The surface this binder covers is a patch built mostly from helices, with a few loop residues at its edge. It is largely greasy, with phenylalanine and isoleucine at its heart, but charged groups sit among them. The target is a DUF4911 domain-containing protein from bacteria, and the binder is an antibody Fv with one heavy and one light variable domain. Everything here, poses and outcomes alike, comes from structure prediction; none of it is measured.

Target sequence: MEKTKRFIMSREGIGFFKAILESYEEVALLTVLDGKRGDIQVIFPVCFEETVDGIIADMARFGIAFQEVADV

Starting binder, heavy then light: VH: QVQLQQSRAELARPGASVKMSCKASGYTEVGEFEQWVKQRPGQALEWIGYIEASKISLKNNQKFKDKATLTADKSSSTAYMQLSSLTSDDSAVYYCARSDDLQQYWGQGTTLTVSS VL: DIVLTQSPAILSVTPGDSVSLSCRASQSVKHNVHWYQQRSHESPRLLITYYPLRLSGIPSRFSGNGSGTDFTLNINSVETEDFGMYFCQQHGNNPDTFGGGTKLEIK

Modelled complex:
Amino acid sequence: MEKTKRFIMSREGIGFFKAILESYEEVALLTVLDGKRGDIQVIFPVCFEETVDGIIADMARFGIAFQEVADV
Amino acid sequence: QVQLQQSRAELARPGASVKMSCKASGYTEVGEFEQWVKQRPGQALEWIGYIEASKISLKNNQKFKDKATLTADKSSSTAYMQLSSLTSDDSAVYYCARSDDLQQYWGQGTTLTVSS
Amino acid sequence: DIVLTQSPAILSVTPGDSVSLSCRASQSVKHNVHWYQQRSHESPRLLITYYPLRLSGIPSRFSGNGSGTDFTLNINSVETEDFGMYFCQQHGNNPDTFGGGTKLEIK
């Protein structure tokens, strides 16, 4: 039903990602797990996976360094 | 200050190949996003493709699949674009651009002229 | 390919005027529209990405709005340094595409 992705991402990248997700209305929930480390979790319905993946891929085009990490 | 220096203007004959370069200086980290665009005189920009250097991944406009080859050399902070099987339609200014953490830098452009 | 149609093609104004530049997509690009400035004989310069974000160093007189298919770049109180070409771009749908541009010129 829902899928989770976790990232280490820069502070500016997190703000950018959050703004994009808010624009898409209820596509995903971004939770900051540790702000100093840039550790975030993104939760979304499986039916929105393609949209979320597209946003993530597009963020790289702005030179945002991020790394997907294993969910705890 | 990040600066992108592109290679100088090229004059080529139809059917030939050229390889252009885009060298970065004055920055601290590899893993940037490198893209290339084409602009014919008086026309809009046309996207060719990109390399995401940190993941060694490449995506291009399908229109340029057999025309343009993008590569990068991390040790010299230089990206390259090779154009093959040149025709007069390839005559344009070619720009490289690099994005790093929501900052975007552009080279000065390389003019390619393909003449018969 | 998504076609971006910019209007007007040419916009002649006096410094101090406020203007709006239009970009219309042939199908929805949601929020994925970006605005570039290109002054004569210069490389393009990214001004605004995803409508709500103005890049660092870009004057506050530049703003964007819109979503789906209709997008606008606003320039409040045009300054002499603002004259040049303006392009919209989308890159949420492969391939990336640019609009044909609007030339902002002095009246």
């Amino acid at each position: 039903m829902e899928k989770t992705k976790r990232f280490i991402m820069s502070r500016e990248g997190i703000g950018f990602f959050k703004a994009i997700l808010e624009s898409y209305e209820e596509v995903a929930l971004l939770t900051v797990l540790d702000g100093k480390r840039g550790d975030i979790q993104v939760i979304f319905p499986v039916c929105f996976e393609e949209t979320v993946d597209g946003i993530i891929a597009d963020m790289a085009r702005f030179g945002i360094a991020f790394q997907e990490v294993a969910d705890v | 200050q990040v600066q992108l220096q592109q290679s100088r203007a090229e004059l080529a004959r139809p059917g030939a190949s050229v390889k252009m370069s885009c060298k970065a200086s004055g920055y601290t980290e590899v893993g940037e996003f490198e893209q290339w665009v084409k602009q014919r005189p008086g026309q809009a920009l046309e996207w060719i493709g990109y390399i995401e250097a940190s993941k060694i991944s490449l995506k291009n406009n399908q229109k340029f699949k057999d025309k343009a080859t993008l590569t990068a050399d991390k040790s010299s902070s230089t990206a390259y674009m090779q154009l093959s099987s040149l025709t007069s339609d390839d005559s344009a200014v070619y720009y490289c651009a690099r994005s790093d953490d929501l900052q975007q830098y552009w080279g000065q452009g390389t003019t390619l002229t393909v003449s018969s | 390919d998504i076609v971006l149609t910019q209007s007007p093609a040419i916009l002649s104004v006096t410094p101090g005027d406020s203007v709006s530049l239009s970009c219309r997509a042939s199908q929805s690009v949601k929020h994925n529209v970006h605005w570039y400035q290109q002054r004569s004989h210069e490389s393009p310069r990214l001004l605004i990405t995803y409508y709500p974000l103005r890049l660092s160093g870009i004057p506050s007189r530049f703003s964007g709005n819109g979503s789906g298919t209709d997008f606008t770049l606003n320039i409040n109180s045009v300054e002499t340094e603002d004259f040049g070409m303006y392009f919209c771009q989308q890159h949420g749908n492969n391939p990336d595409t640019f609009g044909g541009g609007t030339k902002l010129e002095i009246k």

Residues are numbered sequentially along each chain, not by an antibody scheme. On the target, Phe16, Ile20 and Phe62 supply the greasy surface, Arg61 carries positive charge, and Glu12 and Asp58 carry negative charge. In the starting model, heavy Phe33 and Tyr50 lie against target Arg61, and heavy Leu102 reaches Glu12, Phe16, Phe62 and Ile64. Light Tyr50 covers Phe16 and Ile20 and hydrogen-bonds to Asp58, while light Asp96 forms a salt bridge with Arg61. Each trial below changes the best design so far, called the parent.

## Trial 1: heavy 50 and 101

What happens when heavy Y50F, in CDR-H2, is combined with heavy D101Y, in CDR-H3?

Result: Predicted binding is essentially unchanged, and the parent stays as it was. Phe50 still packs on target Arg61. Asp101 had hydrogen-bonded to Ser10, sat close to the like-charged Glu12 and paired backbone to backbone with Gly63; Tyr101 instead hydrogen-bonds to the backbone of Gly13. The pose shifts, so that heavy Gln35 gains hydrogen bonds to Arg61 while heavy Leu102 loses Glu12 and Phe16. Gains and losses may roughly cancel.

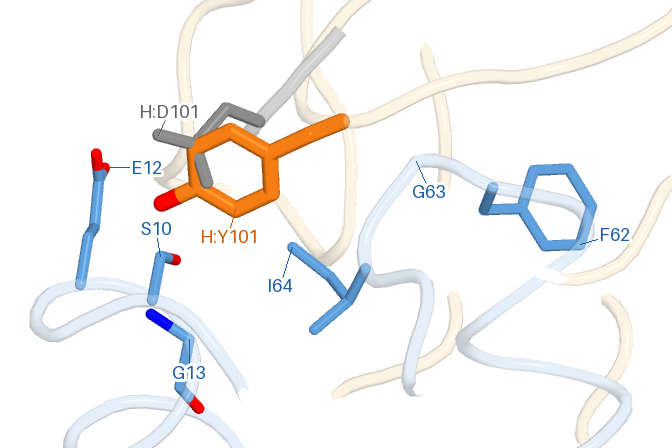
Heavy D101Y near target Ser10, Glu12, Gly13, Phe62, Gly63 and Ile64, with the old side chain gray, the new one orange and the target's residues blue. Here and below, any dashes link polar atoms that lie close in one sampled model; the text follows the consensus of the predictions, so the two can differ.

## Trial 2: heavy 33 and light 50

Can two aromatic positions turn polar, with heavy F33Q in CDR-H1 and light Y50T in CDR-L2?

Result: The pair is predicted to be very harmful, and the parent is kept. Phe33 packs on target Ala60 and Arg61; light Tyr50 packs on Phe16 and Ile20 and hydrogen-bonds to Asp58. The variant has no reliable modelled pose, so its new contacts can't be read. Losing two aromatic rings from a greasy surface is a likely cause, though the mutations aren't separated.

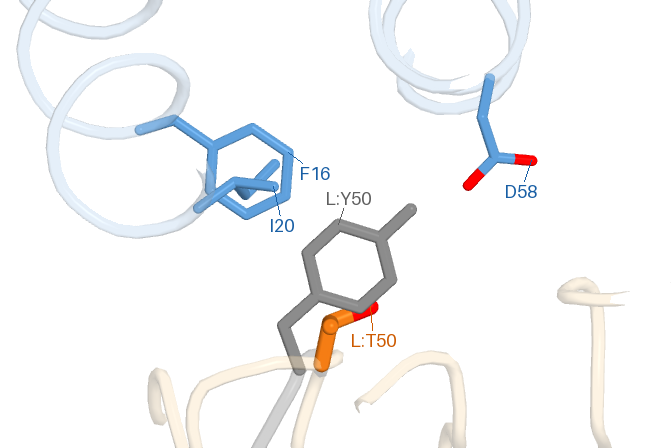
Light Y50T laid onto the earlier design's pose, near target Phe16, Ile20 and Asp58.

## Trial 3: heavy 101 and light 30

What if heavy D101G strips a side chain from CDR-H3 while light K30D reverses a charge in CDR-L1?

Result: The modelled interface deteriorates badly, and neither mutation is carried forward. In the parent, Asp101 hydrogen-bonds to target Ser10 and light Lys30 packs on Tyr24. No dependable pose emerges for the variant. Glycine has no side chain with which to replace Asp101's contact, which may contribute, but the share owed to K30D is unknown.

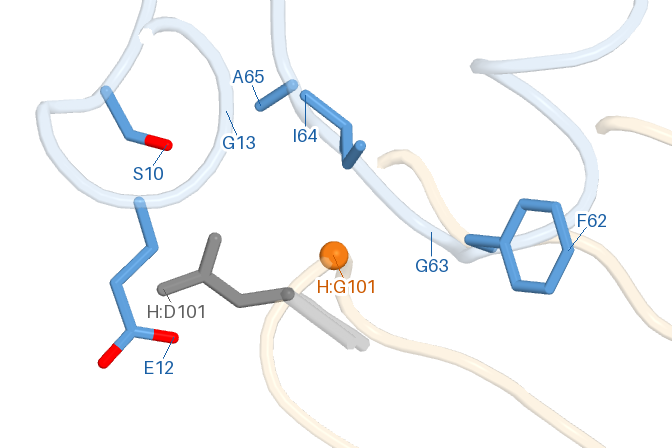
Heavy D101G laid onto the earlier design's pose, near target Ser10, Glu12, Gly13, Phe62, Gly63, Ile64 and Ala65.

## Trial 4: heavy 33 and light 34

Does the interface accept heavy F33G in CDR-H1 together with light H34F in CDR-L1?

Result: Predicted binding is greatly reduced, so the parent remains. Phe33 covers target Ala60 and Arg61, whereas light His34 makes only marginal contact with Phe62. Again the model settles on no trustworthy pose. Glycine offers no side chain to cover Ala60 and Arg61, a plausible reason, although H34F could also play a part.

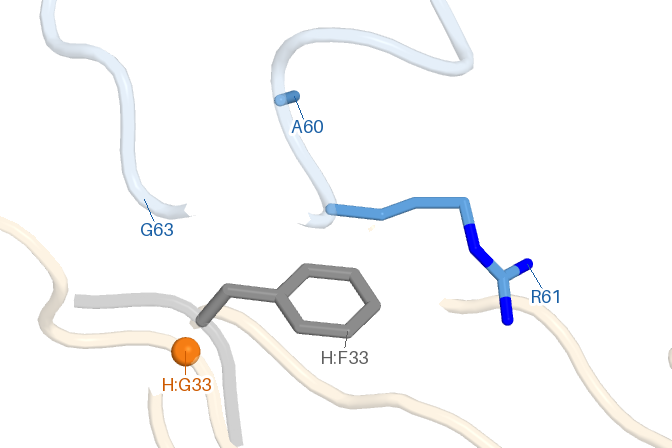
Heavy F33G laid onto the earlier design's pose, near target Ala60, Arg61 and Gly63.

## Trial 5: heavy 33 and light 50

Is a greasy but non-aromatic side chain enough at heavy 33? Here heavy F33L is paired with light Y50K.

Result: This combination is predicted to be strongly harmful, and the parent doesn't change. The contacts at stake are those of Phe33 with target Ala60 and Arg61, and of light Tyr50 with Phe16, Ile20 and Asp58. The variant's pose is too uncertain to show what replaces them. Lysine's charge probably suits the greasy Phe16 and Ile20 poorly, but leucine's own effect stays hidden.

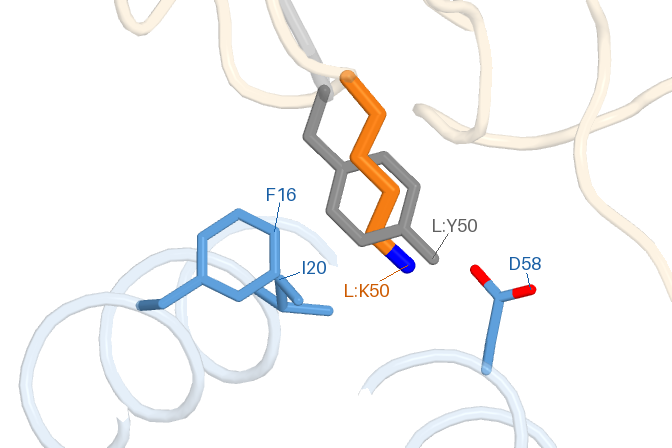
Light Y50K laid onto the earlier design's pose, near target Phe16, Ile20 and Asp58.

## Trial 6: heavy 99 and light 30

How does the design respond to heavy S99R, a small side chain made large and positive in CDR-H3, alongside light K30E in CDR-L1?

Result: The modelled interface deteriorates by a wide margin; the parent holds. Ser99 hydrogen-bonds to the backbone of target Arg61 and packs on Phe62, and light Lys30 packs on Tyr24. The variant yields no confident placement. Putting Arg99 beside target Arg61 likely sets positive charge against positive charge, though K30E may matter too.

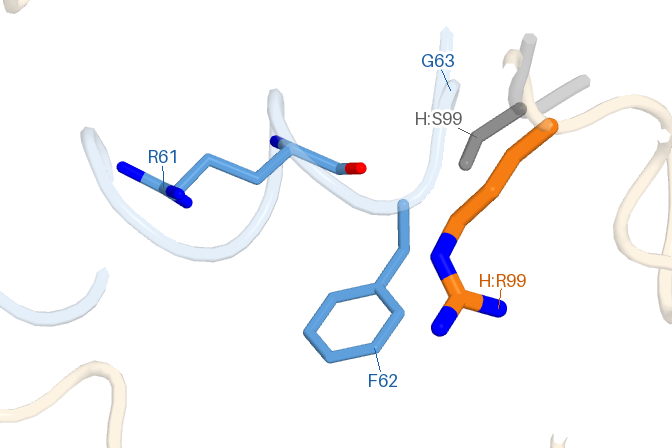
Heavy S99R laid onto the earlier design's pose, near target Arg61, Phe62 and Gly63.

## Trial 7: light 53 and 91

What follows when light L53W enlarges a CDR-L2 side chain and light H91A shrinks one in CDR-L3?

Result: Predicted binding is greatly improved, and the design with both mutations becomes the parent. Leu53 touches only target Phe16; Trp53 packs on Glu12, Gly13, Phe16 and Ile64. Ala91 keeps contact with Phe62 but gives up His91's hydrogen bonds to Asp58 and Arg61. The pose also shifts: heavy Gln35 now hydrogen-bonds to Arg61, and heavy Asp101 moves away from Glu12. Tryptophan's larger aromatic surface probably helps, but the credit can't be divided.

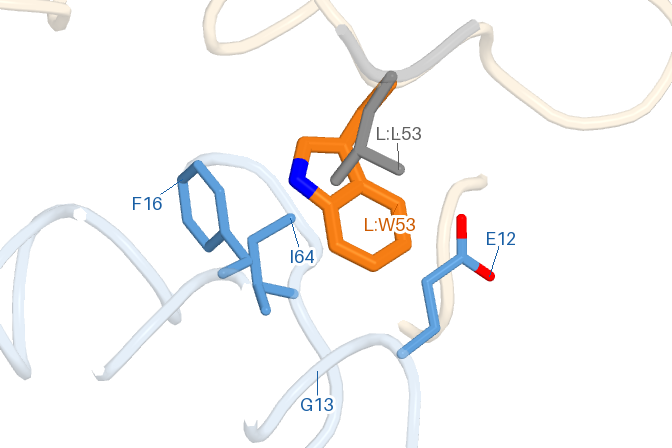
Light L53W, with the old binder laid onto the new pose, near target Glu12, Gly13, Phe16 and Ile64.

## Trial 8: heavy 102 and light 91

Can heavy L102I, a subtle change of shape in CDR-H3, go with light A91F, a large one in CDR-L3?

Result: The two together are predicted to be severely harmful, so the parent is retained. Locally, contacts seem to grow: Ile102 packs on target Phe16 and Ile64, and Phe91 packs on Arg61 and Phe62. Elsewhere the shifted pose costs heavy Gln35 its hydrogen bonds to Arg61 and returns heavy Asp101 to the neighbourhood of Glu12. That renewed closeness of like charges may be part of the penalty.

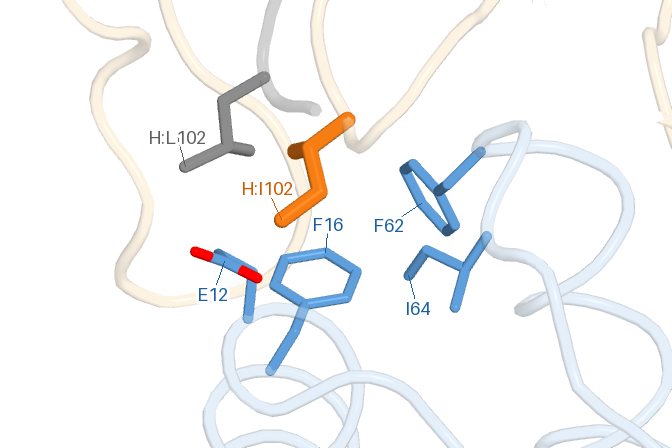
Heavy L102I, with the old binder laid onto the new pose, near target Glu12, Phe16, Phe62 and Ile64.

## Trial 9: light 31 and 32

Would CDR-L1 do better greasier, with light H31F and light N32L?

Result: Predicted binding falls sharply, and the parent stands. His31 packs on target Ile20, and Asn32 hydrogen-bonds to Asp58. No clear pose is found for the variant. Leucine's side chain can't hydrogen-bond, so Asp58 probably loses its partner at position 32; what H31F does alone isn't shown.

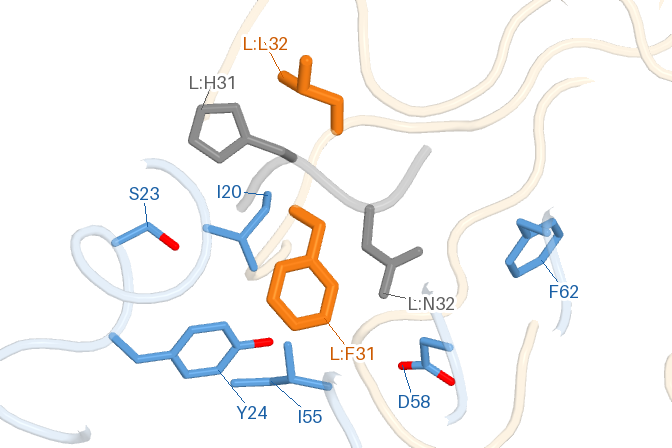
Light H31F and N32L laid onto the earlier design's pose, near target Ile20, Ser23, Tyr24, Ile55, Asp58 and Phe62.

## Trial 10: light 53 and 91

What if light W53I swaps the CDR-L2 tryptophan for a smaller greasy residue while light A91F fills CDR-L3?

Result: The modelled interface is far poorer, and the parent is unchanged. Trp53 packs on target Glu12, Gly13, Phe16 and Ile64; Ile53 packs on Phe16, Ala19 and Ile20. Phe91 adds contact with Asp58 while keeping Phe62. As the pose shifts, heavy Gln35 loses its hydrogen bond to the backbone of Arg61, and heavy Asp101 again nears Glu12. Isoleucine's smaller surface is one possible reason, with A91F an equally open suspect.

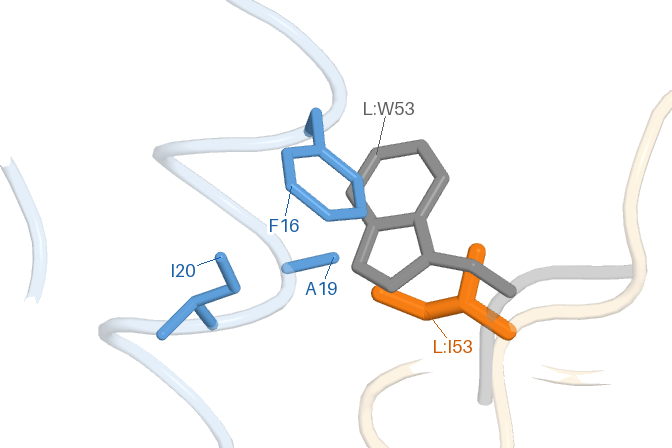
Light W53I, with the old binder laid onto the new pose, near target Phe16, Ala19 and Ile20.

## Trial 11: heavy 33 and light 31

How does heavy F33Y, which keeps the ring in CDR-H1, fare with light H31R in CDR-L1?

Result: Together these mutations are predicted to be helpful, a plain gain, and both pass into the new parent. Tyr33 packs on target Ala57, Ala60 and Arg61, just as Phe33 does. Arg31 extends His31's contact with Ile20 to Ala19 and Ser23. Heavy Leu102 also regains Phe16, while light Tyr50 loses it. Arginine's greater length may explain the wider contact, but the trial doesn't isolate it.

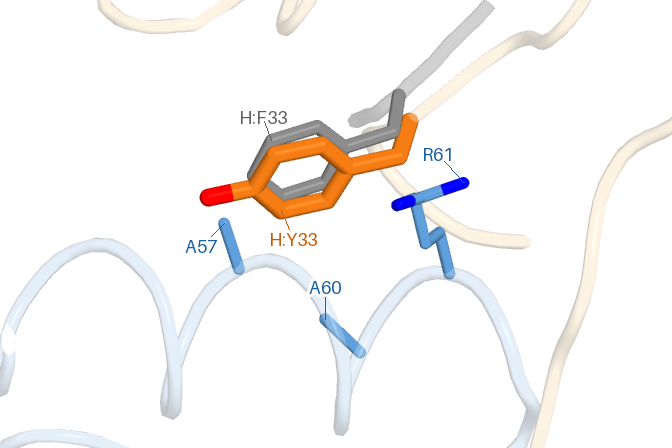
Heavy F33Y near target Ala57, Ala60 and Arg61.

## Trial 12: heavy 31 and light 32

Does a long, positive side chain suit CDR-L1 at light N32R, when heavy G31N changes CDR-H1 as well?

Result: Predicted binding is heavily reduced; the parent is preserved. Neither Gly31 nor Asn31 makes a steady contact with the target. Light Arg32 abandons Asn32's hydrogen bond to target Asp58 and both hydrogen-bonds to and packs on Tyr24. Nearby, light Lys30 loses Ser23 and light Arg31 loses Ala19. The bulkier Arg32 may crowd its neighbours, though these contacts don't fully account for so large a drop.

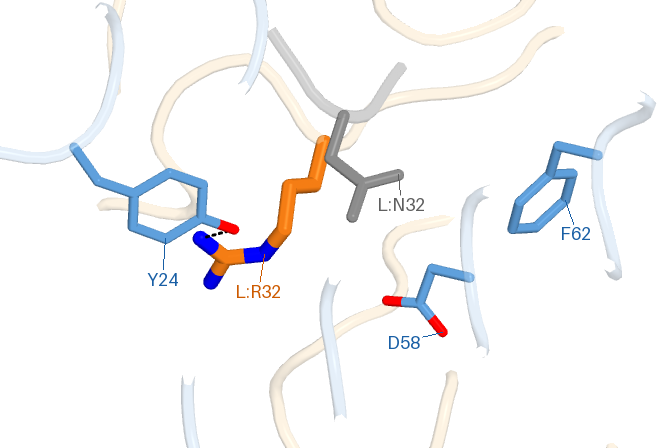
Light N32R near target Tyr24, Asp58 and Phe62.

## Trial 13: light 52 and 53

Can bulk move one place along CDR-L2, with light P52F next to light W53I?

Result: The pair is predicted to be very damaging, and the parent is left alone. Pro52 makes no steady contact, while Phe52 packs on target Ala19 and Ser23. Ile53 touches the same residues as Trp53: Phe16, Ala19 and Ile20. The local picture therefore doesn't explain the loss. Across the shifted interface, however, heavy Gln35 loses its hydrogen bonds to Arg61, which may weaken the hold on that charged residue.

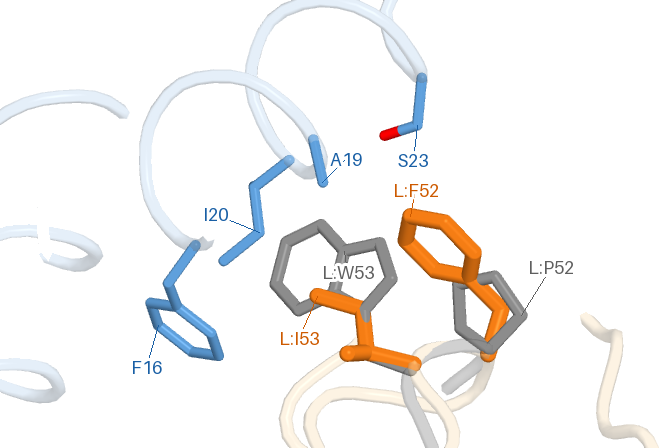
Light W53I and P52F, with the old binder laid onto the new pose, near target Phe16, Ala19, Ile20 and Ser23.

## Trial 14: heavy 102 and light 34

What becomes of the interface with heavy L102T in CDR-H3 and light H34W in CDR-L1?

Result: It deteriorates severely in the model, and the parent carries on. Leu102 packs on target Phe16 and pairs backbone to backbone with Gly63; light His34 packs on Phe62. The variant has no well-defined pose. Threonine is smaller and more polar than leucine, so it probably covers Phe16 less well, but H34W can't be cleared of blame.

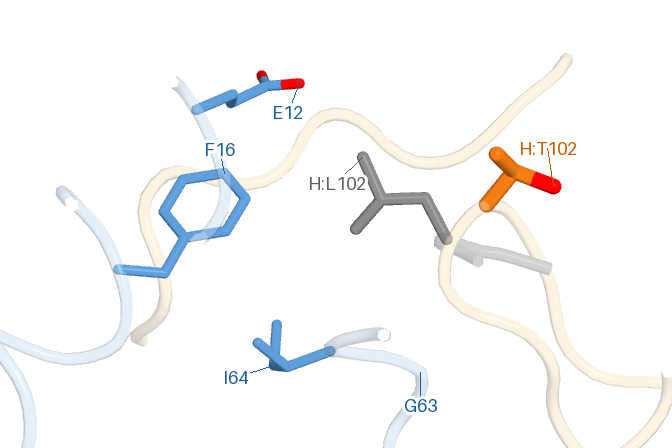
Heavy L102T laid onto the earlier design's pose, near target Glu12, Phe16, Gly63 and Ile64.

## Trial 15: heavy 33 and light 31

Will lysine serve in CDR-H1 at heavy Y33K, if light R31F makes CDR-L1 aromatic?

Result: Predicted binding drops steeply, so neither mutation is kept. Tyr33's packing on target Ala57, Ala60 and Arg61 shrinks to a marginal touch of Ala57 and Arg61. Phe31, by contrast, retains Arg31's contacts with Ala19, Ile20 and Ser23. The hydrogen bond between light Asn32 and Asp58 also disappears. Lysine's positive charge is probably unwelcome beside target Arg61.

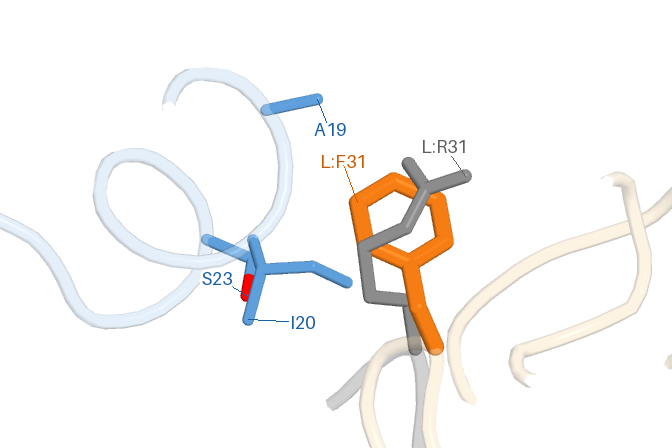
Light R31F near target Ala19, Ile20 and Ser23.

## Trial 16: light 30 and 53

Can the light chain take light K30D in CDR-L1 and light W53I in CDR-L2 at once?

Result: These mutations are predicted to be profoundly harmful, and the parent survives intact. Lys30 packs on target Ser23 and Tyr24, while Trp53 packs on Phe16, Ala19 and Ile20. The variant's pose can't be trusted, so the replacement contacts are unknown. The smaller, non-aromatic Ile53 may cover the greasy patch less well, but K30D's share is unresolved.

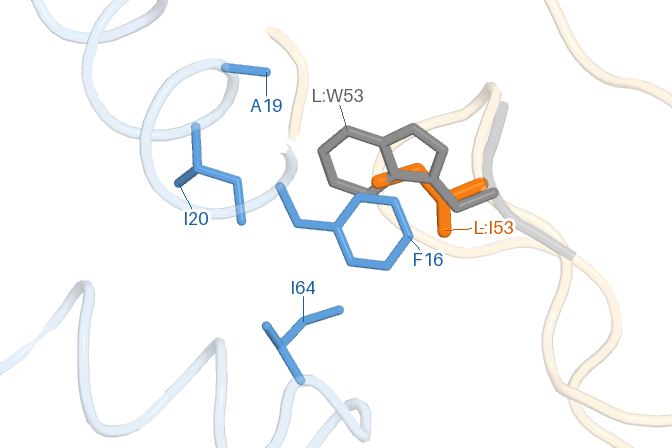
Light W53I laid onto the earlier design's pose, near target Phe16, Ala19, Ile20 and Ile64.

## The best design

The best design is the parent from trial 11. It carries heavy F33Y with light H31R, L53W and H91A, and its predicted binding is far better than the starting design's.

Final binder, heavy then light: VH: QVQLQQSRAELARPGASVKMSCKASGYTEVGEYEQWVKQRPGQALEWIGYIEASKISLKNNQKFKDKATLTADKSSSTAYMQLSSLTSDDSAVYYCARSDDLQQYWGQGTTLTVSS VL: DIVLTQSPAILSVTPGDSVSLSCRASQSVKRNVHWYQQRSHESPRLLITYYPWRLSGIPSRFSGNGSGTDFTLNINSVETEDFGMYFCQQAGNNPDTFGGGTKLEIK

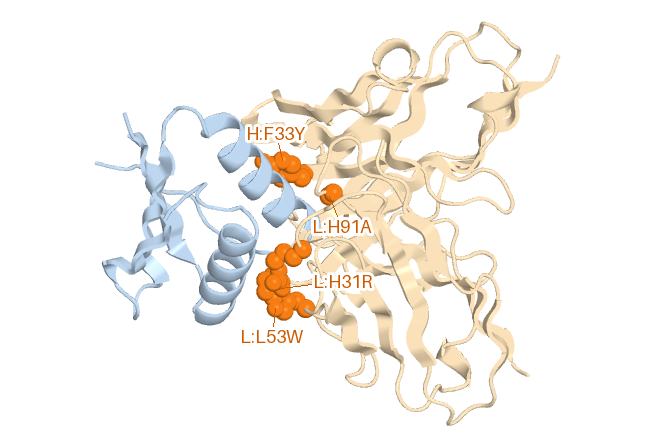
The whole final complex, with the target pale blue, the binder pale orange and the side chains that differ from the start shown as orange spheres.

## What this target wants from a binder

The predictions favor aromatic side chains over the greasy patch. At heavy 33, phenylalanine and tyrosine appear in the successful designs, while glutamine, glycine, leucine and lysine appear only in failures. Light 53 favors tryptophan, since isoleucine fails with three different partners. Light Tyr50 covers Ile20, Phe62 and Ile64 in the final model, and both its polar replacements accompany losses. Heavy 102 seems to prefer leucine to isoleucine or threonine.

Around target Arg61, the models favor heavy Gln35 for hydrogen bonding, light Asp96 for a salt bridge and a small serine at heavy 99; extra positive charge nearby looks risky. Heavy Tyr50 also packs there, and phenylalanine seems tolerable in its place. Light Asn32 suits Asp58 better than leucine or arginine does.

Along the light-chain edge, lysine at 30 looks safer than an acid, and arginine at 31 belongs to the best design. Light 91 appears to want something small: alanine is in the best design, and phenylalanine fails twice. Light His34 is best left alone. Heavy 101 is less clear, since tyrosine is harmless in one pair and glycine sits in a failing one.

Every trial changes two residues at once, so these are leanings, not proofs. Testing the mutations singly would show which ones matter.